# Side-chain changes in a minibinder against a bacterial N-acetyltransferase

The target was a bacterial N-acetyltransferase, or possibly one domain of it.

Target sequence: MVASRLRLVDGTLELLQAAVQGRDALEALLRVPIAEGWEGFPEALPVLRSFYEASPQPQQWGSLLFITTDPPRLVGLGGFKGPPSADGVVEIGYAIAPAFRGQGLATDAVAQMLQRAFADPTVCAVEAHTLGSENPSTRVLQRAGFRKIAESDDLVEGPVWRWRIERPVR

Starting 76-residue minibinder: QKKEKEEVLEFAELFVELVKSLKKGVDKKLLKRFYKIYKNEKFRQFYFKLINLLMVSYEEVRKVLKLLDFYFADEQ

This is the structural model for those sequences.
Amino acid sequence: MVASRLRLVDGTLELLQAAVQGRDALEALLRVPIAEGWEGFPEALPVLRSFYEASPQPQQWGSLLFITTDPPRLVGLGGFKGPPSADGVVEIGYAIAPAFRGQGLATDAVAQMLQRAFADPTVCAVEAHTLGSENPSTRVLQRAGFRKIAESDDLVEGPVWRWRIERPVR
Amino acid sequence: QKKEKEEVLEFAELFVELVKSLKKGVDKKLLKRFYKIYKNEKFRQFYFKLINLLMVSYEEVRKVLKLLDFYFADEQ
Repeated sequence: MVASRLRLVDGTLELLQAAVQGRDALEALLRVPIAEGWEGFPEALPVLRSFYEASPQPQQWGSLLFITTDPPRLVGLGGFKGPPSADGVVEIGYAIAPAFRGQGLATDAVAQMLQRAFADPTVCAVEAHTLGSENPSTRVLQRAGFRKIAESDDLVEGPVWRWRIERPVR
Repeated sequence: QKKEKEEVLEFAELFVELVKSLKKGVDKKLLKRFYKIYKNEKFRQFYFKLINLLMVSYEEVRKVLKLLDFYFADEQ
């Protein structure tokens, strides 16, 4: 386990509403500076908020805000794409602000999400998807111990690769 | 930039609404509205970024894509 450089904060309706309102509102709630591009795709925020309208509190399998520990700064957004499947699989996604990429932060975030997922005994594996080429995302997943298990086609951007890491054997 | 941002938001909202509606059966009007935007190559560049951050599994995404193919594949 690498020493933590991030704190993963659970999304809430209040936090996502502030994020949609803008940088100043979110900064006031979190009391840390906000990196430009932390959300990866700002148009996702109102849609993410809609998942919390009926369930305003933190969700076990929901969004996570990535805050650096020293100095504190919101640098990323990610989390779980819903609860475990019938086969015990959870899926993750993430984005890191451009100025903070290439520093191991995405790998740290992924490692922490794995710890959270495998703390639930019903979870057998964690999966992620990337565009089907060698790129920074595929390197992050490889460093975190994922293996490519499938390739698919006919998606909007061409090939997509499916990555999986199984619960460690005791 | 502002107009493009508004169109991308509409795309994202329709997508999530469509995914949510799948549990109740196929909403053909919603699917058709989404297809018209989905066909526009201008907006497809944001697709993967969007689904990577939403609380929607890739399996749910693929179900939507298969429905588009089923209902609109014979666009000649």

The target's site comprised a largely hydrophobic helical stretch around Phe41 to Phe51, strands bearing Glu91, Tyr94 and His129, and loops bearing Lys81 and Asp154 to Glu157. All structures and outcomes here were predicted by a model and remain unverified by experiment. Each variant was built on and compared with the working design, the best so far. Changes always refer to binder residues.

## p.Val8Leu, p.Leu9Tyr, p.Asn52Ala, p.Met55Phe

With these changes, predicted binding weakened, and they were dropped. The model could not place the variant reliably. Alanine could not reproduce Asn52's hydrogen bond to the target's Tyr94 backbone, and the larger side chains may have crowded the target's helical stretch.

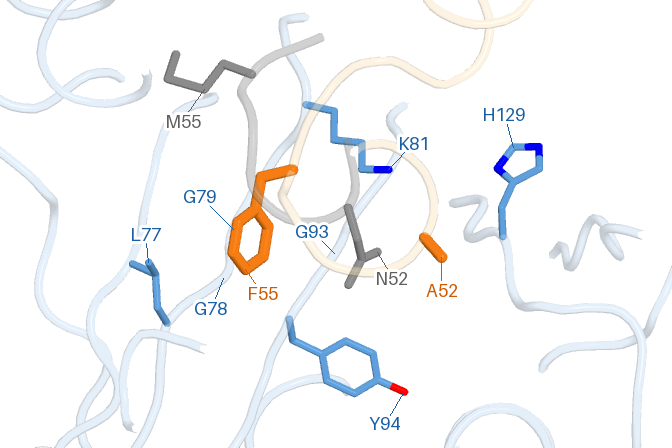
Binder changes p.Met55Phe and p.Asn52Ala, overlaid on the earlier pose near target Lys81, Tyr94 and His129, with old side chains gray, new ones orange and target residues blue. Throughout, dashed lines are the polar contacts of just the one model drawn; the text follows the consensus of the predictions, so the two can differ.

## p.Ser57Thr, p.Arg62Met

This pair probably left the binder binding more tightly, and it entered the working design. In the loop after helix 3, Thr57 rested against target Lys81, which serine had only grazed; its extra methyl group may have helped. Position 62, in helix 4, stayed marginal.

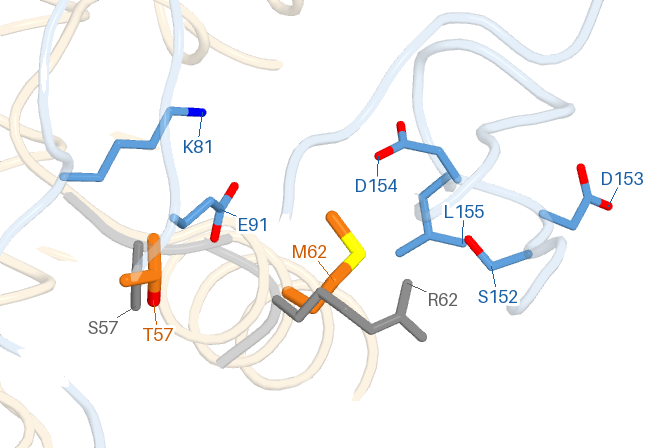
Changes p.Ser57Thr and p.Arg62Met near target Lys81, Glu91 and Asp154.

## p.Lys5Met, p.Lys20Ile, p.Leu50Asp, p.Leu65Ala

Affinity was predicted to fall with this set, which was discarded. Leu50, in helix 3, had lain against target Phe41 and Ala44; aspartate kept only Phe41 and put a charge on a nonpolar surface. Ala65 lost leucine's packing with target Leu155 and Val156.

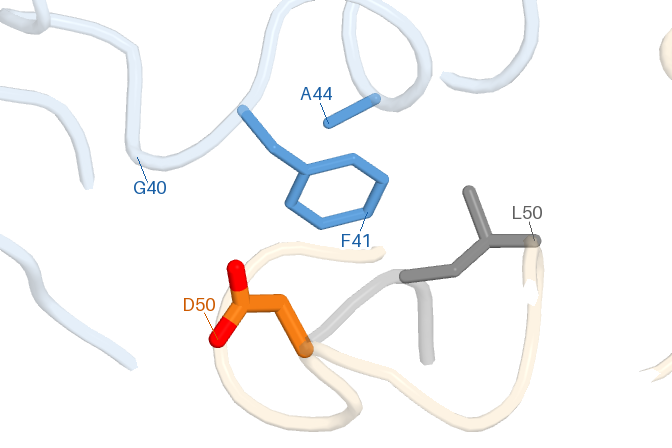
Change p.Leu50Asp beside target Gly40, Phe41 and Ala44.

## p.Lys49Arg, p.Val56Glu, p.Tyr58Phe, p.Leu65Pro

With these changes, modelled binding weakened sharply and no dependable pose emerged, so none was kept. Phe58 lacked the hydroxyl that had presumably bonded to target Asp154, and proline may have disrupted helix 4.

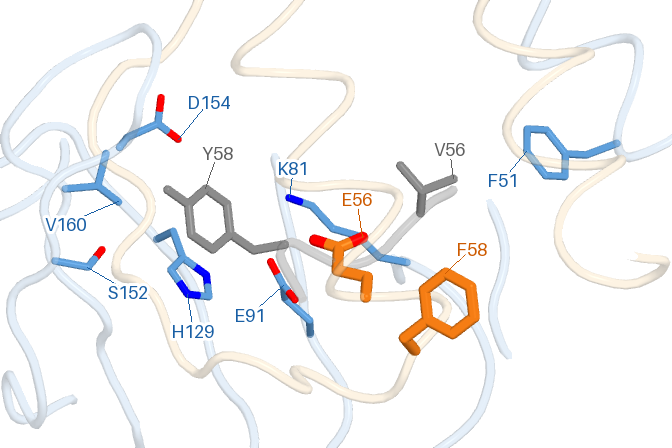
Changes p.Tyr58Phe and p.Val56Glu, overlaid on the earlier pose near target Lys81, Glu91, His129 and Asp154.

## p.Lys5Arg, p.Val8Ile

These helix 1 changes probably left binding about as tight, and the working design stood. Arg5 made fuller contact with target Glu43, while Ile8 covered target Phe41 and Glu43 as valine had.

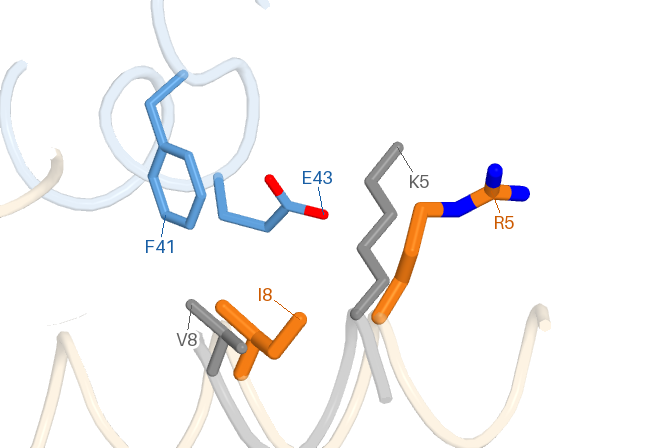
Changes p.Val8Ile and p.Lys5Arg beside target Phe41 and Glu43.

## p.Lys20Gln, p.Ile51Tyr, p.Asn52Gln, p.Met55Pro

Carrying these changes, the binder was expected to gain affinity, and all were retained. Ile51 had only brushed target Lys81, whereas Tyr51 packed there and hydrogen-bonded to target Glu91 and His129. Gln52 bonded to the target's His129 backbone and, through its own backbone, to target Lys81 and Tyr94. Pro55 and Gln20 both met target Phe51. The richer polar network was a plausible cause, though no change was isolated.

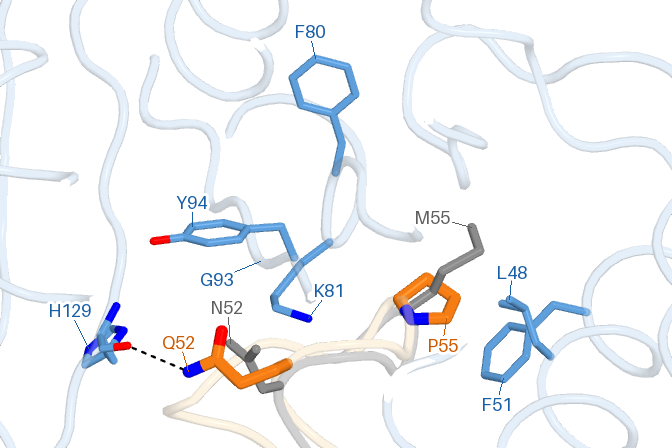
Changes p.Met55Pro and p.Asn52Gln among target Leu48, Phe51, Lys81, Tyr94 and His129.

## p.Lys49Ser, p.Leu50Gln

With this pair, computed binding weakened, and it was set aside. Ser49 traded target Phe41 for a backbone hydrogen bond to target Glu157, and Gln50 lost target Ala44. Thinner nonpolar cover around that aromatic ring probably outweighed the new bond.

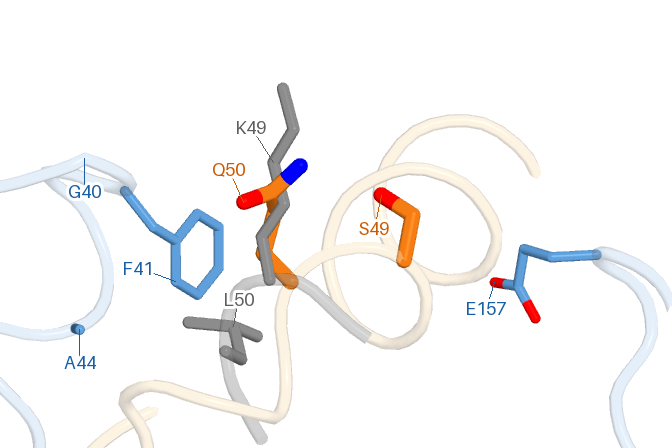
Changes p.Leu50Gln and p.Lys49Ser near target Phe41, Ala44 and Glu157.

## p.Leu9Gly, p.Ala12Met, p.Phe46Asp, p.Leu65Val

This set probably loosened binding and was not kept. Gly9 gave up leucine's contact with target Pro46, and Asp46 placed a charge against target Phe41. Met12 reached target Val47, apparently without compensating, while position 65 stayed peripheral.

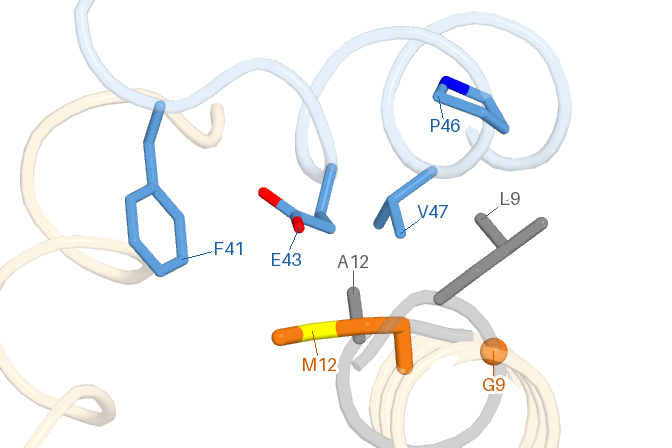
Changes p.Ala12Met and p.Leu9Gly near target Glu43, Pro46 and Val47.

## p.Lys5Arg, p.Gln45Lys, p.Phe46Gln, p.Tyr47Leu

Affinity was predicted to rise with these changes, which joined the working design. Arg5 formed a salt bridge with target Glu43, and Lys45 lay against target Val156 and Glu157, suiting that acidic loop. Gln46 still touched target Phe41, although Leu47 lost tyrosine's hydrogen bond to target Asp154. Arg5 had brought no gain alongside Ile8, so it could not be credited alone.

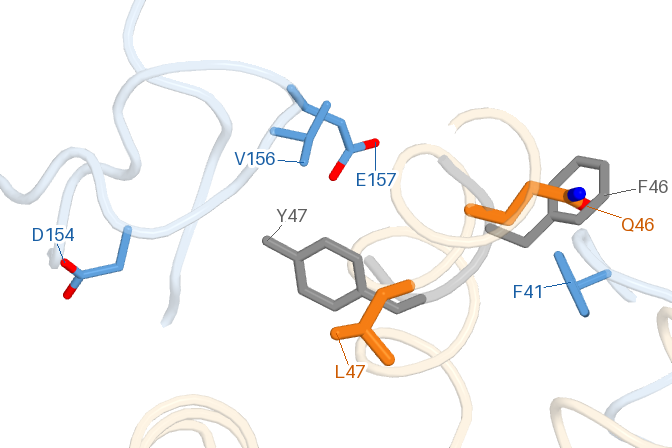
Changes p.Phe46Gln and p.Tyr47Leu near target Phe41, Asp154 and Glu157.

## p.Val16Leu, p.Gln20Glu, p.Leu50Ile, p.Leu54Phe

With these changes, predicted binding weakened, and the working design stood. Leu16 reached target Phe51, but Glu20 drew back from it. Ile50 lost target Ala44, and Phe54 lost target Ala44 and Leu48. Side-chain shape seemed to matter here as well as hydrophobicity.

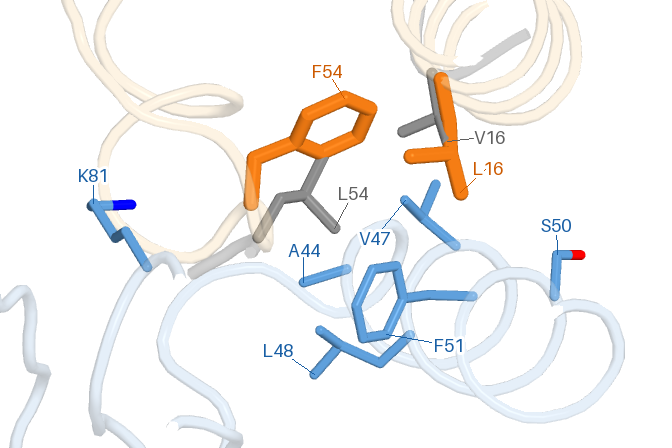
Changes p.Leu54Phe and p.Val16Leu near target Ala44, Val47, Leu48 and Phe51.

## p.Phe15Leu, p.Lys32Arg

This pair probably tightened binding and was carried forward. Neither position, in helices 1 and 2 respectively, touched the target steadily before or after, so direct contacts did not explain the result. Elsewhere, binder Tyr58 gained a hydrogen bond to target Ser152, perhaps through a subtle repacking.

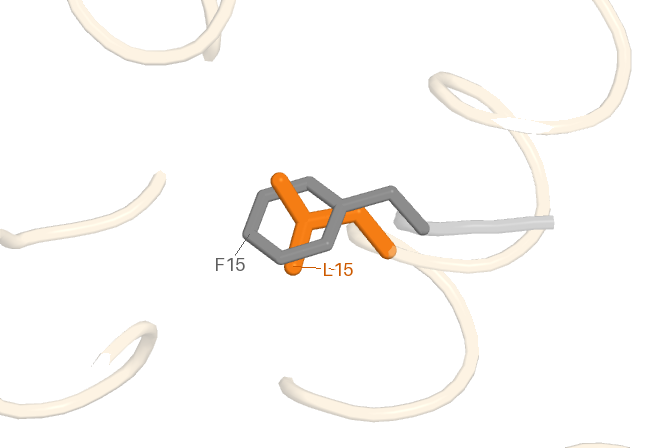
Change p.Phe15Leu, with no target residue close enough to draw.

## p.Leu9Ile, p.Ala12Gly

The binder was expected to gain affinity from this pair, and both were retained. Ile9 kept leucine's contacts with target Glu43 and Pro46, and Gly12 still only skimmed target Val47. Nearby, binder Glu13 newly packed against target Val47 and hydrogen-bonded to target Ser50, suggesting that helix 1 had settled differently.

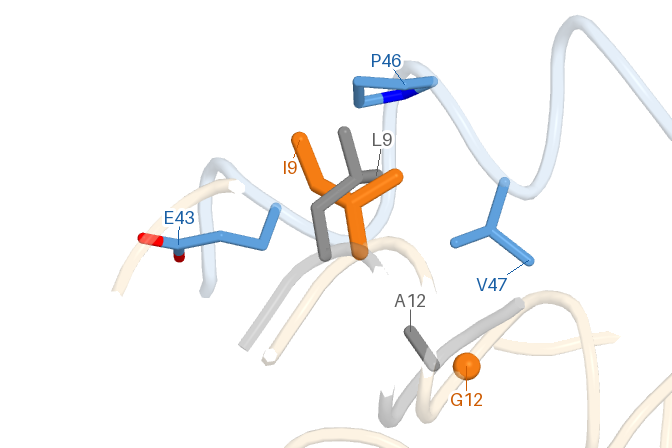
Changes p.Leu9Ile and p.Ala12Gly beside target Glu43, Pro46 and Val47.

## p.Val8Ile, p.Lys49Pro

With these changes, modelled binding held roughly steady, and neither was adopted. Both positions kept their contacts, including target Phe41, although binder Phe48 lost its backbone hydrogen bond to target Glu157.

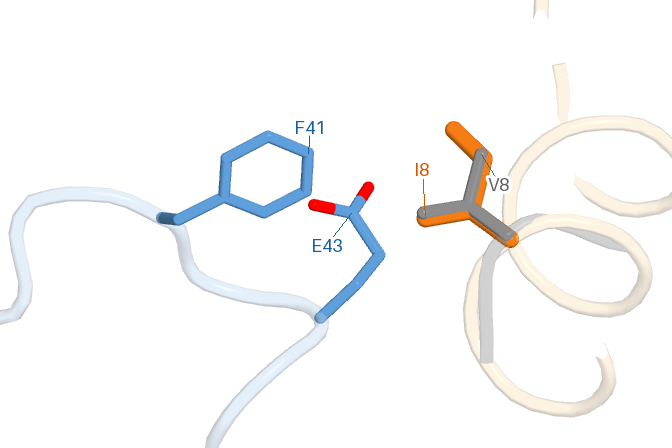
Change p.Val8Ile beside target Phe41 and Glu43.

## p.Leu50Pro, p.Leu53Tyr, p.Val56Ala, p.Thr57Val

This set probably left binding far weaker and was discarded. The model found no convincing placement. Proline may have distorted helix 3 where Leu50 had met target Phe41 and Ala44, and tyrosine's hydroxyl may have fitted poorly where Leu53 had sat among target Phe41, Leu77 and Tyr94.

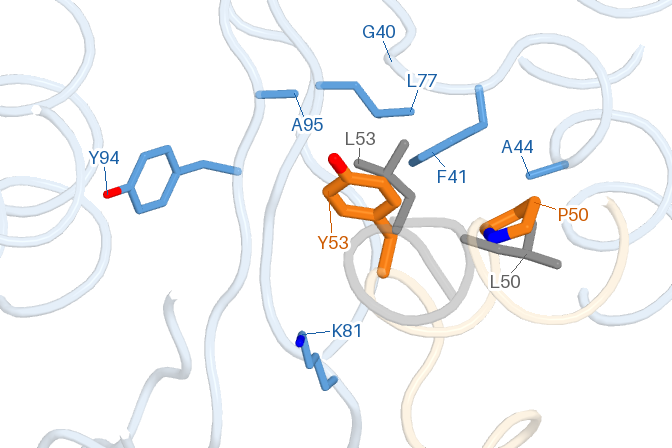
Changes p.Leu53Tyr and p.Leu50Pro near target Phe41, Ala44, Leu77 and Tyr94.

## p.Val8Ile, p.Glu13Ile, p.Leu53Phe, p.Met62Gln

Affinity was predicted to stay about level with these changes, so the working design stood. Phe53 occupied much the same pocket as leucine, exchanging target Ala44 for Ala95. Ile13 lost the hydrogen bond to target Ser50, while Gln62 gained one to target Asp154; these effects may have cancelled.

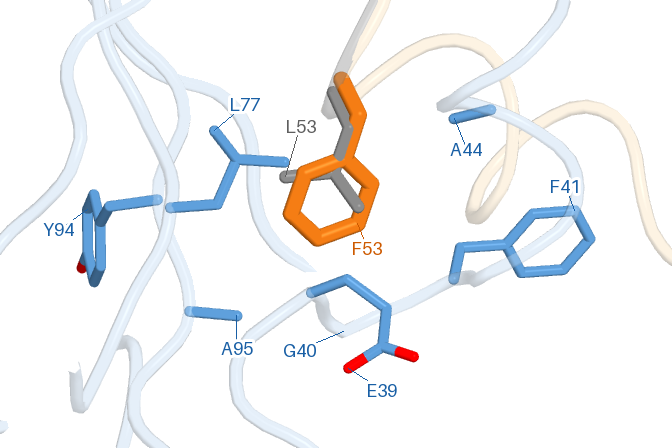
Change p.Leu53Phe among target Phe41, Leu77, Tyr94 and Ala95.

## p.Val16Ser, p.Tyr51His, p.Leu54Phe, p.Val56Ser

With these changes, computed binding weakened greatly, and they were dropped. The binder shifted on the target. His51 lost tyrosine's hydrogen bonds to target Lys81, Glu91 and His129, and neither Phe54 nor Ser56 kept its backbone bond to target Lys81. Ser16 left target Phe51 for Pro46 and Val47. Losing the polar anchors plausibly allowed the slide.

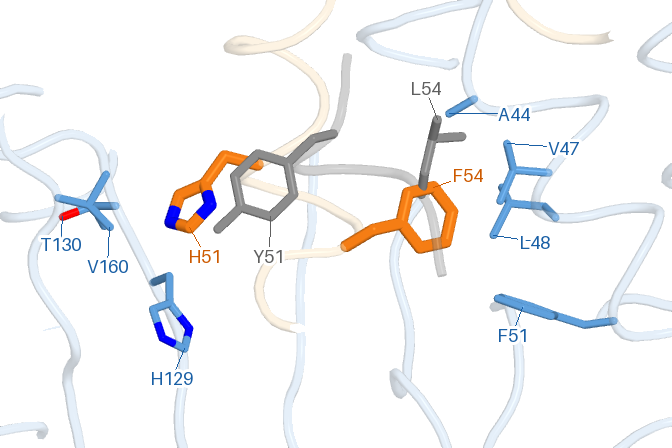
Changes p.Leu54Phe and p.Tyr51His, with the old binder overlaid on the new pose near target Val47, Phe51, His129 and Val160.

## The final design

The best design was the working design reached with p.Leu9Ile and p.Ala12Gly. It was predicted to bind far better than the start, with a confidently modelled interface.

Final sequence: QKKEREEVIEFGELLVELVQSLKKGVDKKLLRRFYKIYKNEKFRKQLFKLYQLLPVTYEEVMKVLKLLDFYFADEQ

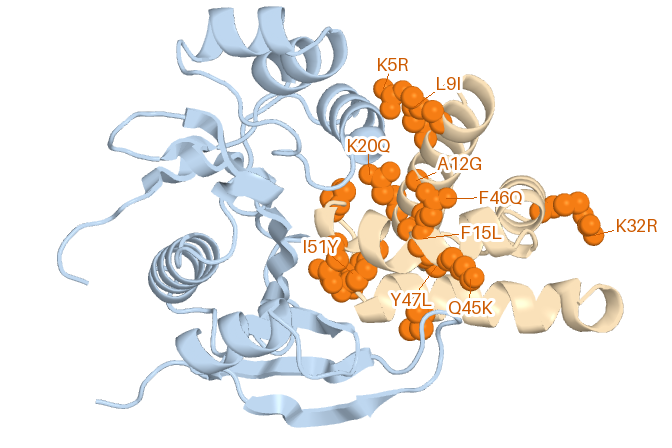
The whole final complex, with the target pale blue, the binder pale orange and side chains that differ from the start as orange spheres.

## What this target wants from a binder

The predictions favored nonpolar cover of the target's helical stretch, chiefly from binder Leu50, Leu53, Leu54 and Pro55. Helix 1 extended that cover with valine or isoleucine at position 8, Ile9 and Val16, flanked by Arg5 near target Glu43 and Gln20 on target Phe51. Phenylalanine appeared tolerable at binder position 53.

At the target's strands, the predictions favored side chains that both pack and hydrogen-bond: binder Tyr51 toward target Glu91 and His129, Gln52 toward the target's His129 backbone, and Tyr58 toward target Ser152. Binder Phe48, never varied, supplied aromatic packing around target His129 to Leu131, while the binder's backbone at positions 51, 52, 54 and 56 held target Lys81.

The predictions disfavored variants that replaced binder Leu50, Val56 or Leu65, put phenylalanine at position 54, set aspartate against target Phe41, or removed the tyrosine at 51 or 58. Since these changes always came in groups, each caution remained an inference.